Mutating a minibinder against a DUF559 domain-containing protein

The target is a DUF559 domain-containing protein from Micrococcaceae.

Target sequence: MSNIATTSRQRRASKIIEFSAADSESPGESISRANMILQGFPAPRLQATFTLKNGKTARTDFWWPELDLVGEFDGQGKYLRSELRGGKTIQQVVMDEKARENALRALGLTVIRWDWGEMMNPRAFANILIDGGLRSSRTP

Starting binder sequence: SESEEEERREILRLLLELIEIIFKVQSSNDASELEEYKRRLKEIHKKLKRLPNVDPEIYDAVEDQIDIVEKKLEEQ

The predicted pose of the binder on its target:
Amino acid sequence: MSNIATTSRQRRASKIIEFSAADSESPGESISRANMILQGFPAPRLQATFTLKNGKTARTDFWWPELDLVGEFDGQGKYLRSELRGGKTIQQVVMDEKARENALRALGLTVIRWDWGEMMNPRAFANILIDGGLRSSRTP
Amino acid sequence: SESEEEERREILRLLLELIEIIFKVQSSNDASELEEYKRRLKEIHKKLKRLPNVDPEIYDAVEDQIDIVEKKLEEQ
């Protein structure tokens, strides 16, 4: 007896849960991955690390090696920016993130970023991914 | 802990349902379907409010989708 429609939904849900089993991944990162899969984009590698030109390392949320593309989910809320910086000002946090992003670009990587609002708008999210060089199997 | 992991999985299940509803709302002009999607969005919102440690931007995203559905219904 076949339950193809139920199995397909269960398989999608299992993939989201499986991806979320990685420690420290935020719900926003997990749902970004689910959104990519539902829209037919290639699955990224997760939590890739890169050696920057200054010798330090940077860790990215998402990586598509064949495109030299990295993706970052910006799930930092106003509260998180102000409360979890360990004494840094908001300006210091912003400048640190810009410097890290530029260092990744200096390696020849394309960097795309999105927030909750962009991710929750399927057309906007798809456009960000396409602008990064991804192609969807669902939009011929 | 096990309780925190179960809460995280419940949040993810609700967000998956939210994403699927967002897709459906974009392609629907049927008032009956839109009323059902609104009901489901309100239930997701209610369930998320009972869970600890939910990112506030998630609540905003659900509320925005409810507003979108309500505006589409008013256009009927």
């Amino acid at each position: 007896m076949s339950n193809i429609a139920t199995t397909s939904r269960q398989r999608r849900a299992s993939k989201i849960i499986e991806f979320s089993a990685a420690d420290s991944e935020s719900p926003g990162e997990s749902i970004s991955r689910a959104n990519m899969i539902l829209q037919g984009f290639p699955a990224p590698r997760l939590q890739a690390t890169f050696t920057l030109k200054n010798g330090k390392t940077a860790r990215t949320d998402f990586w598509w090696p064949e495109l030299d593309l990295v993706g970052e989910f910006d799930g930092q809320g106003k509260y998180l920016r102000s409360e979890l910086r360990g004494g840094k000002t908001i300006q210091q946090v912003v400048m640190d993130e810009k410097a890290r992003e530029n260092a990744l670009r200096a390696l020849g990587l394309t960097v795309i970023r999105w927030d909750w609002g962009e991710m929750m708008n399927p057309r906007a999210f798809a456009n960000i991914l396409i602008d990064g060089g991804l192609r969807s199997s669902r939009t011929p | 802990s096990e309780s925190e992991e179960e809460e995280r999985r419940e949040i993810l299940r609700l967000l998956l349902e939210l994403i699927e509803i967002i897709f459906k709302v974009q392609s629907s002009n049927d008032a009956s379907e839109l009323e059902e999607y609104k009901r489901r969005l309100k239930e997701i919102h209610k369930k998320l409010k009972r869970l600890p440690n939910v990112d506030p931007e998630i609540y905003d995203a659900v509320e925005d989708q409810i507003d979108i559905v309500e505006k589409k219904l008013e256009e009927q």

Nothing here was measured in an experiment; all structures and binding effects are computational predictions.

Q: What does F23V do to the starting design?

A: It brings a predicted loss. Phe23, on the binder's first helix, lies against target Leu38, Gln39 and Pro122, whereas valine reaches only Pro122. Binder Ile19 picks up target Asn35 and binder Glu20 picks up Leu38, but these apparently cannot make up for the shorter side chain. Phe23 stays.

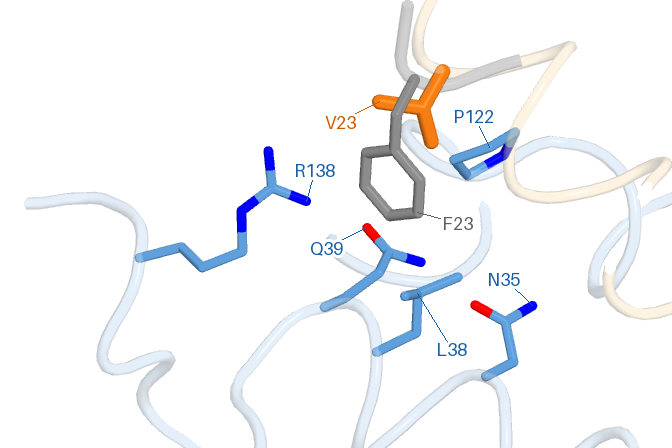
F23V is shown near target Leu38, Gln39 and Pro122, with the old side chain gray, the new one orange and target residues blue. The close-ups each come from a single predicted structure, whose polar contacts are dashed; the text counts only contacts that most of the models share.

Q: How does the L16S mutant fare?

A: The predicted loss is large. Binder Leu16, also on the first helix, touches target Ala13. With serine, the model finds no reliable binding arrangement. A small polar group probably cannot supply the nonpolar surface needed here, and the mutation is dropped.

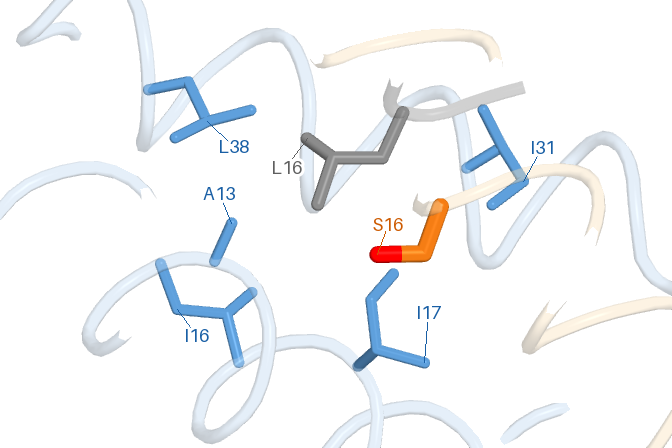
L16S is shown with target Ala13, Ile17 and Leu38.

Q: What happens with L15K?

A: This mutation is predicted to be very damaging. Binder Leu15 rests against target Ile31 and Trp116, and the lysine mutant cannot be placed on the target with confidence. Burying a charge between these hydrophobic side chains would be costly, which may be the cause. Leu15 remains.

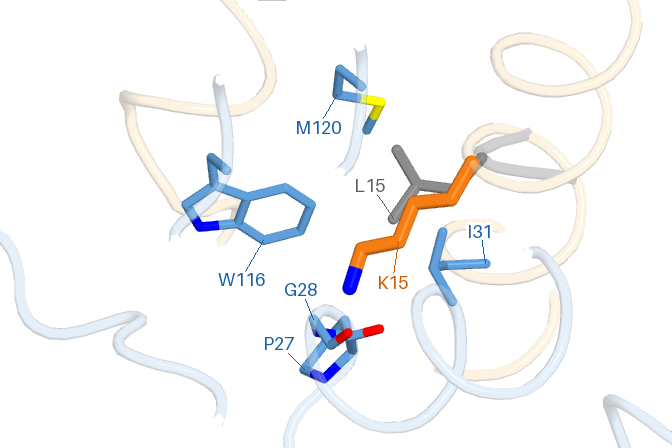
L15K, laid onto the earlier design's pose, is shown with target Ile31, Trp116 and Met120.

Q: What is the effect of I22T?

A: It gives a predicted gain. Ile22, on the binder's first helix, contacts target Met120 and Pro122. Threonine keeps Pro122 and gives up Met120, while binder Ile19 gains a contact with target Asn35. The smaller residue may let the helix settle differently, though the contacts offer no clear explanation. This mutant becomes the best design so far.

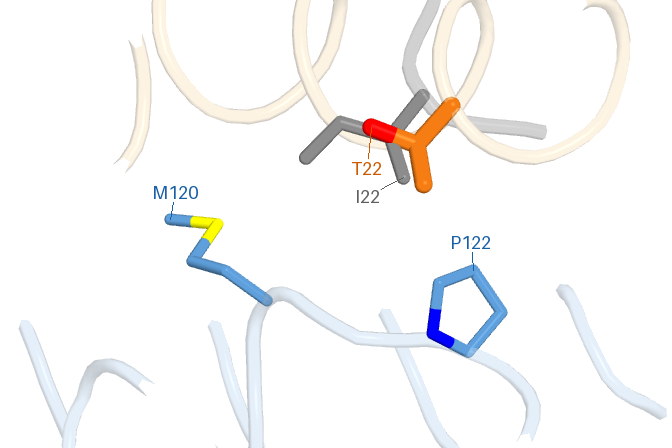
I22T is shown beside target Met120 and Pro122.

Q: How does R8N compare with the best design so far?

A: A loss is predicted. Binder Arg8 reaches from the first helix into a target loop, hydrogen bonding to the backbone of Ser20 and Glu25 and to the Ser20 side chain, and lying along Ser20, Ala21 and Ala22. Asparagine makes no consistent contact. It can form hydrogen bonds too, but is probably too short to reach, so Arg8 is retained.

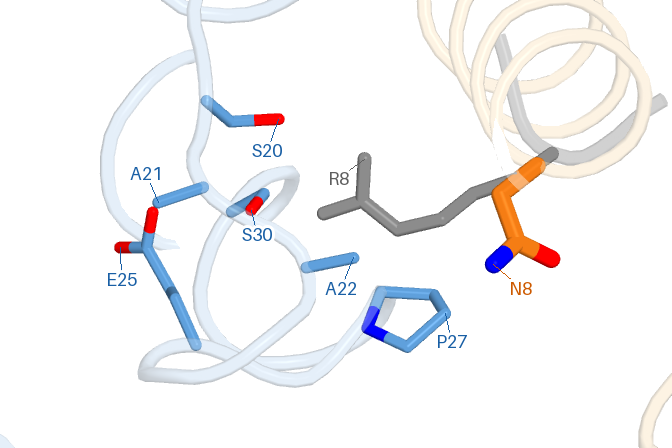
R8N is shown with target Ser20, Ala21, Ala22 and Glu25.

Q: What comes of combining L12V and L16A?

A: Together they produce a large predicted loss. In the best design so far, binder Leu12 touches target Ile17, Pro27, Ser30 and Ile31, and binder Leu16 touches Ala13, Ser14, Ile17 and Leu38. Shortening both leaves the binding mode uncertain, plausibly by hollowing out the hydrophobic face of the helix. Neither mutation can be blamed individually, and neither is kept.

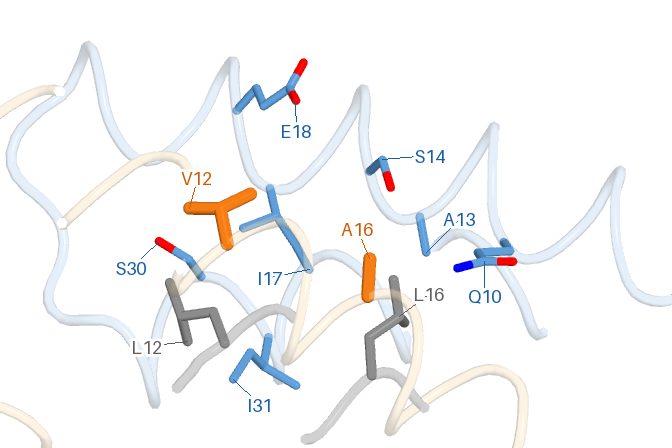
L12V and L16A are shown with target Ala13, Ile17, Ser30 and Ile31.

Q: And the L16F mutant?

A: It is predicted to be advantageous. Where leucine meets target Ala13, Ser14, Ile17 and Leu38, phenylalanine is modelled against Ala34. Elsewhere, binder Gln65 gains a hydrogen bond to the backbone of target Met120, and binder Arg13 loses its salt bridge with target Glu18. These shifts do not account for the gain by themselves, but the serine and alanine mutants are consistent with a preference for nonpolar bulk here. Phe16 joins Thr22 in the best design so far.

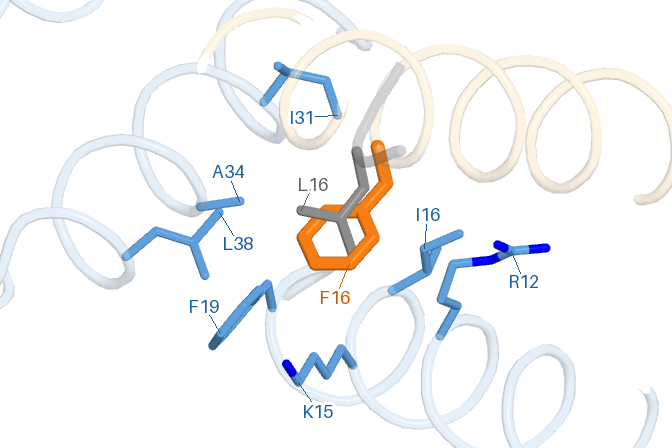
L16F is shown with target Ile31, Ala34 and Leu38.

Q: Where does I19R leave the design?

A: It leads to a large predicted loss. Binder Ile19 sits midway along the first helix, against target Ile31 and Met120. Arginine yields no dependable model of the complex, perhaps because a long, charged side chain fits poorly into this nonpolar space. The mutation is discarded.

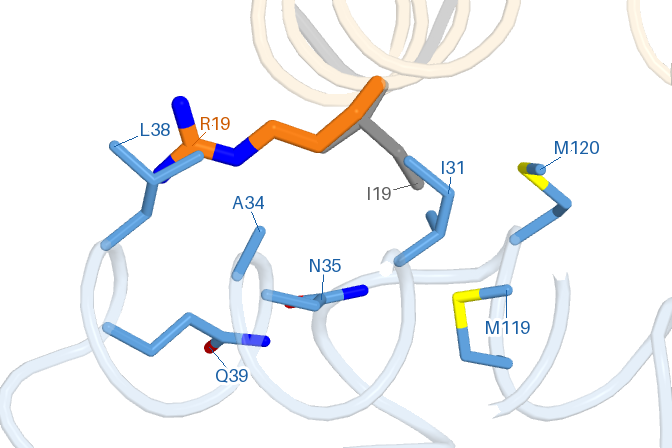
I19R, laid onto the earlier design's pose, is shown with target Ile31, Leu38 and Met120.

Q: What does L15S change?

A: It is predicted to be strongly damaging. Serine still touches target Ile31 but loses leucine's contact with Trp116. Hydrogen bonds from binder Arg8 to target Ser20 and from binder Gln65 to the target Met120 backbone also disappear, although binder Ala61 moves against Met120. Taken with the lysine mutant, this suggests that the site needs a hydrophobic residue long enough to span Ile31 and Trp116. Leucine stays.

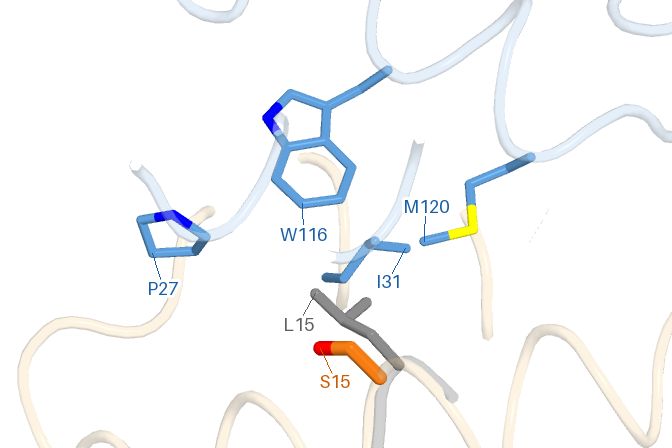
L15S is shown with target Ile31, Trp116 and Met120.

Q: How does I19F perform?

A: The prediction is a large loss. Isoleucine's contacts with target Ile31 and Met120 give way to a complex that cannot be modelled confidently. Phenylalanine is nonpolar, so hydrophobicity alone seems insufficient at binder position 19. Like arginine, it may be too large for the space, and it is not adopted.

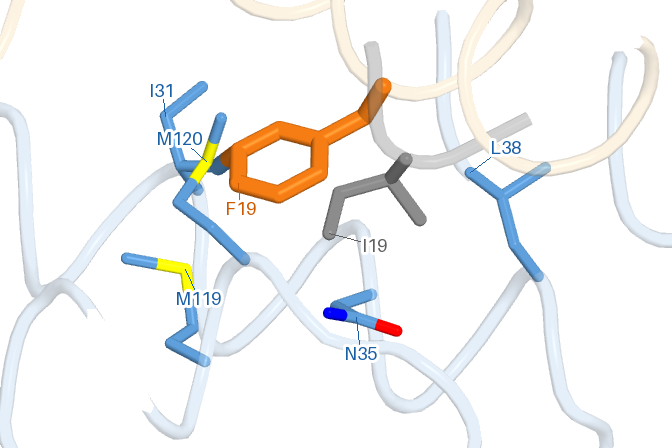
I19F is shown with target Ile31, Asn35, Leu38 and Met120.

Q: What follows from A61Y?

A: A large predicted loss follows. Ala61, on the binder's third helix, only grazes target Trp116 and Met120, and with tyrosine no convincing bound arrangement emerges. A light contact need not mean spare room, and the ring may push the two surfaces apart. Ala61 is kept.

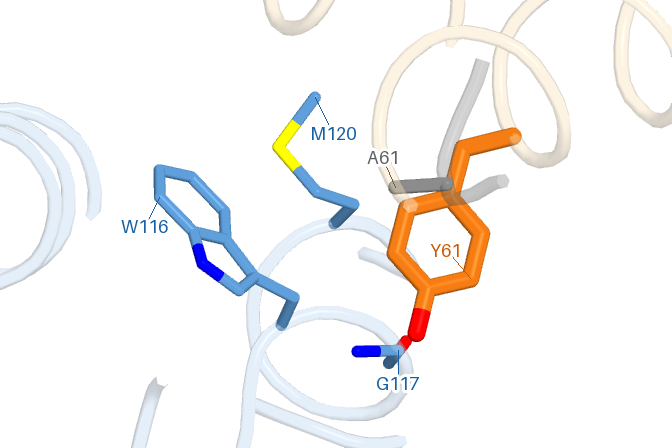
A61Y is shown beside target Trp116 and Met120.

Q: What is the result of F23R?

A: It is predicted to be highly damaging. Arginine keeps phenylalanine's contacts with target Leu38 and Pro122 and hydrogen bonds to the Leu38 backbone, while binder Ile19 also reaches Leu38. However, the Gln39 contact is gone and the new positive charge lies near target Arg138. Repulsion and a poorer nonpolar fit probably outweigh the hydrogen bond, so Phe23 remains.

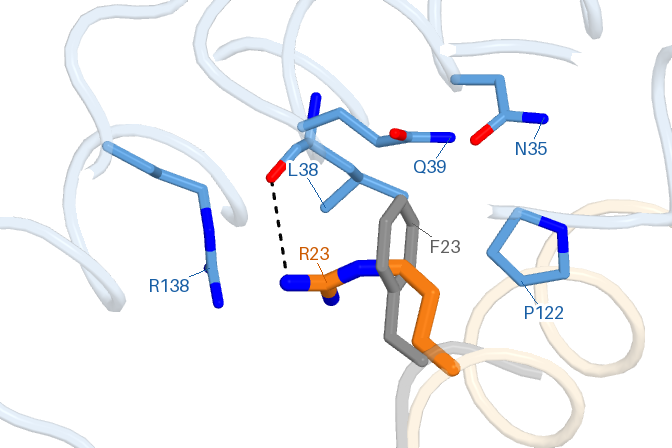
F23R is shown with target Leu38, Gln39, Pro122 and Arg138.

Q: How do D55Q and E57R fare together?

A: The pair gives a predicted loss. Asp55, in a binder loop, skims target Trp116, and glutamine makes similarly faint contact with Gly75 and Trp116. On the third helix, binder Glu57 lies against target Gln76 and Trp116; arginine keeps Trp116, loses Gln76 and forms a salt bridge with target Asp115. That looks favorable, so the contacts leave the loss unexplained, and the mutations' effects cannot be separated. Both are dropped.

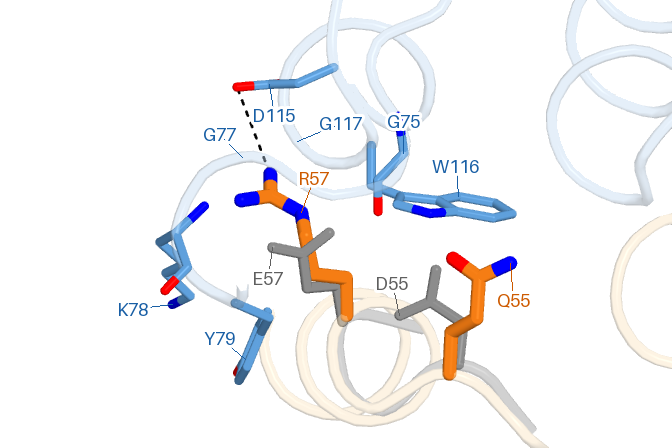
D55Q and E57R are shown with target Gly75, Asp115 and Trp116.

Q: What about I19L together with Q26D?

A: This mutant shows a predicted gain. Binder Leu19 keeps isoleucine's contacts with target Ile31 and Met120 and adds Ala34, Asn35 and Leu38. Further along the first helix, Gln26 touches target Pro122, whereas Asp26 forms a salt bridge with target Arg123. Binder Arg9 now lies against target Glu18 and hydrogen bonds to the backbone of Ile17 and Glu18, while binder Gln65 loses its bond to Met120. Leucine's different branching and the new charge pair could both help, but neither is tested alone. Both enter the best design so far.

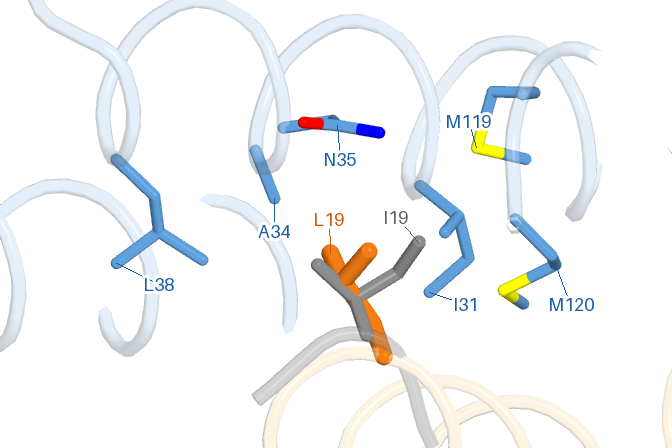
I19L is shown with target Ile31, Ala34, Asn35, Leu38 and Met120.

Q: What does F23D do?

A: It causes a large predicted loss. Aspartate forms a salt bridge with target Arg138 but gives up phenylalanine's contacts with Leu38, Gln39 and Pro122. Binder Arg9 also loses its contact with target Glu18 and its hydrogen bonds to the backbone of Ile17 and Ser20. Since both charges fare badly at position 23, covering the nonpolar patch seems to matter more than pairing with Arg138. The mutation is set aside.

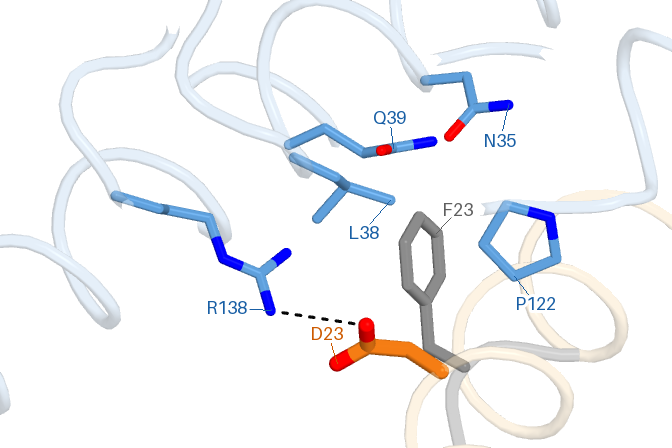
F23D is shown with target Leu38, Gln39, Pro122 and Arg138.

Q: How does F23L compare?

A: It is predicted to be tolerated, with essentially no change. Leucine touches target Leu38, Gln39 and Pro122 just as phenylalanine does, and binder Asp55 comes to rest against target Trp116. An aromatic ring appears unnecessary provided the side chain is hydrophobic and reaches further than valine. With no advantage to leucine, Phe23 stays.

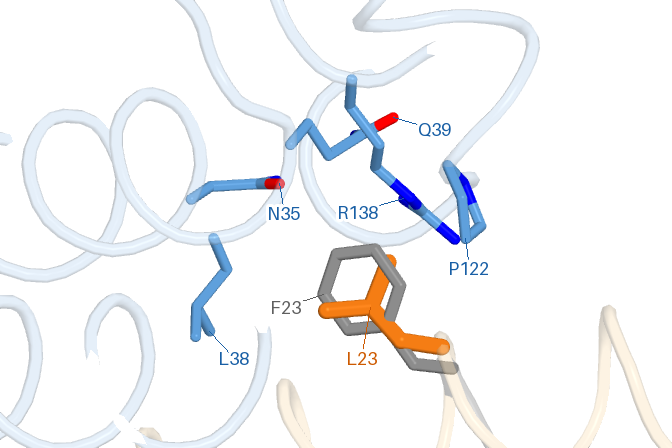
F23L is shown with target Leu38, Gln39 and Pro122.

The best design overall carries L16F, I19L, I22T and Q26D. It shows a large predicted gain over the start, and its interface is modelled with confidence.

Final binder sequence: SESEEEERREILRLLFELLEITFKVDSSNDASELEEYKRRLKEIHKKLKRLPNVDPEIYDAVEDQIDIVEKKLEEQ

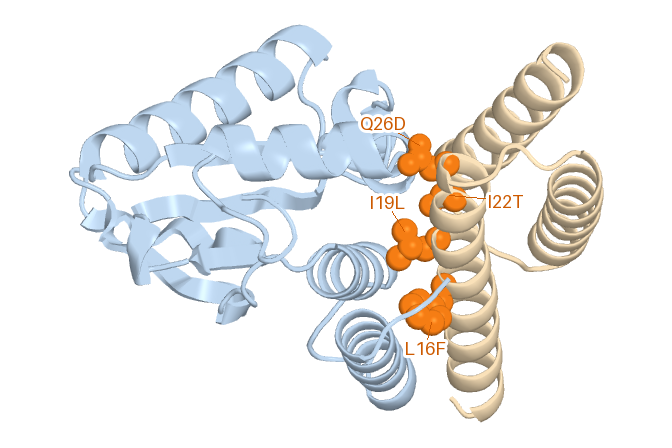
The whole final complex is shown with the target pale blue, the binder pale orange and the side chains that differ from the start as orange spheres.

For this target, the predictions favor a hydrophobic stripe along the binder's first helix. Leu12 covers target Pro27 and Ile31, and Leu15 spans Ile31, Trp116 and Met120. Position 16 favors a bulky residue, with phenylalanine meeting target Ala13, Ser14, Ile17 and Ala34 in the final model. Position 19 suits a medium aliphatic side chain between target Ile31 and Met120, and position 23 takes phenylalanine or leucine against Leu38, Gln39 and Pro122.

Around this stripe, the predictions favor the long reach of binder Arg8 to the target's Ser20 loop, threonine over isoleucine at position 22, and a small residue at 61. Binder Asp26 pairs with target Arg123, though its own contribution is unresolved. They argue against charges at binder positions 15, 19 and 23, small side chains at 15, 16 and 23, and aromatic rings at 19 and 61, and against trading nonpolar coverage for a salt bridge.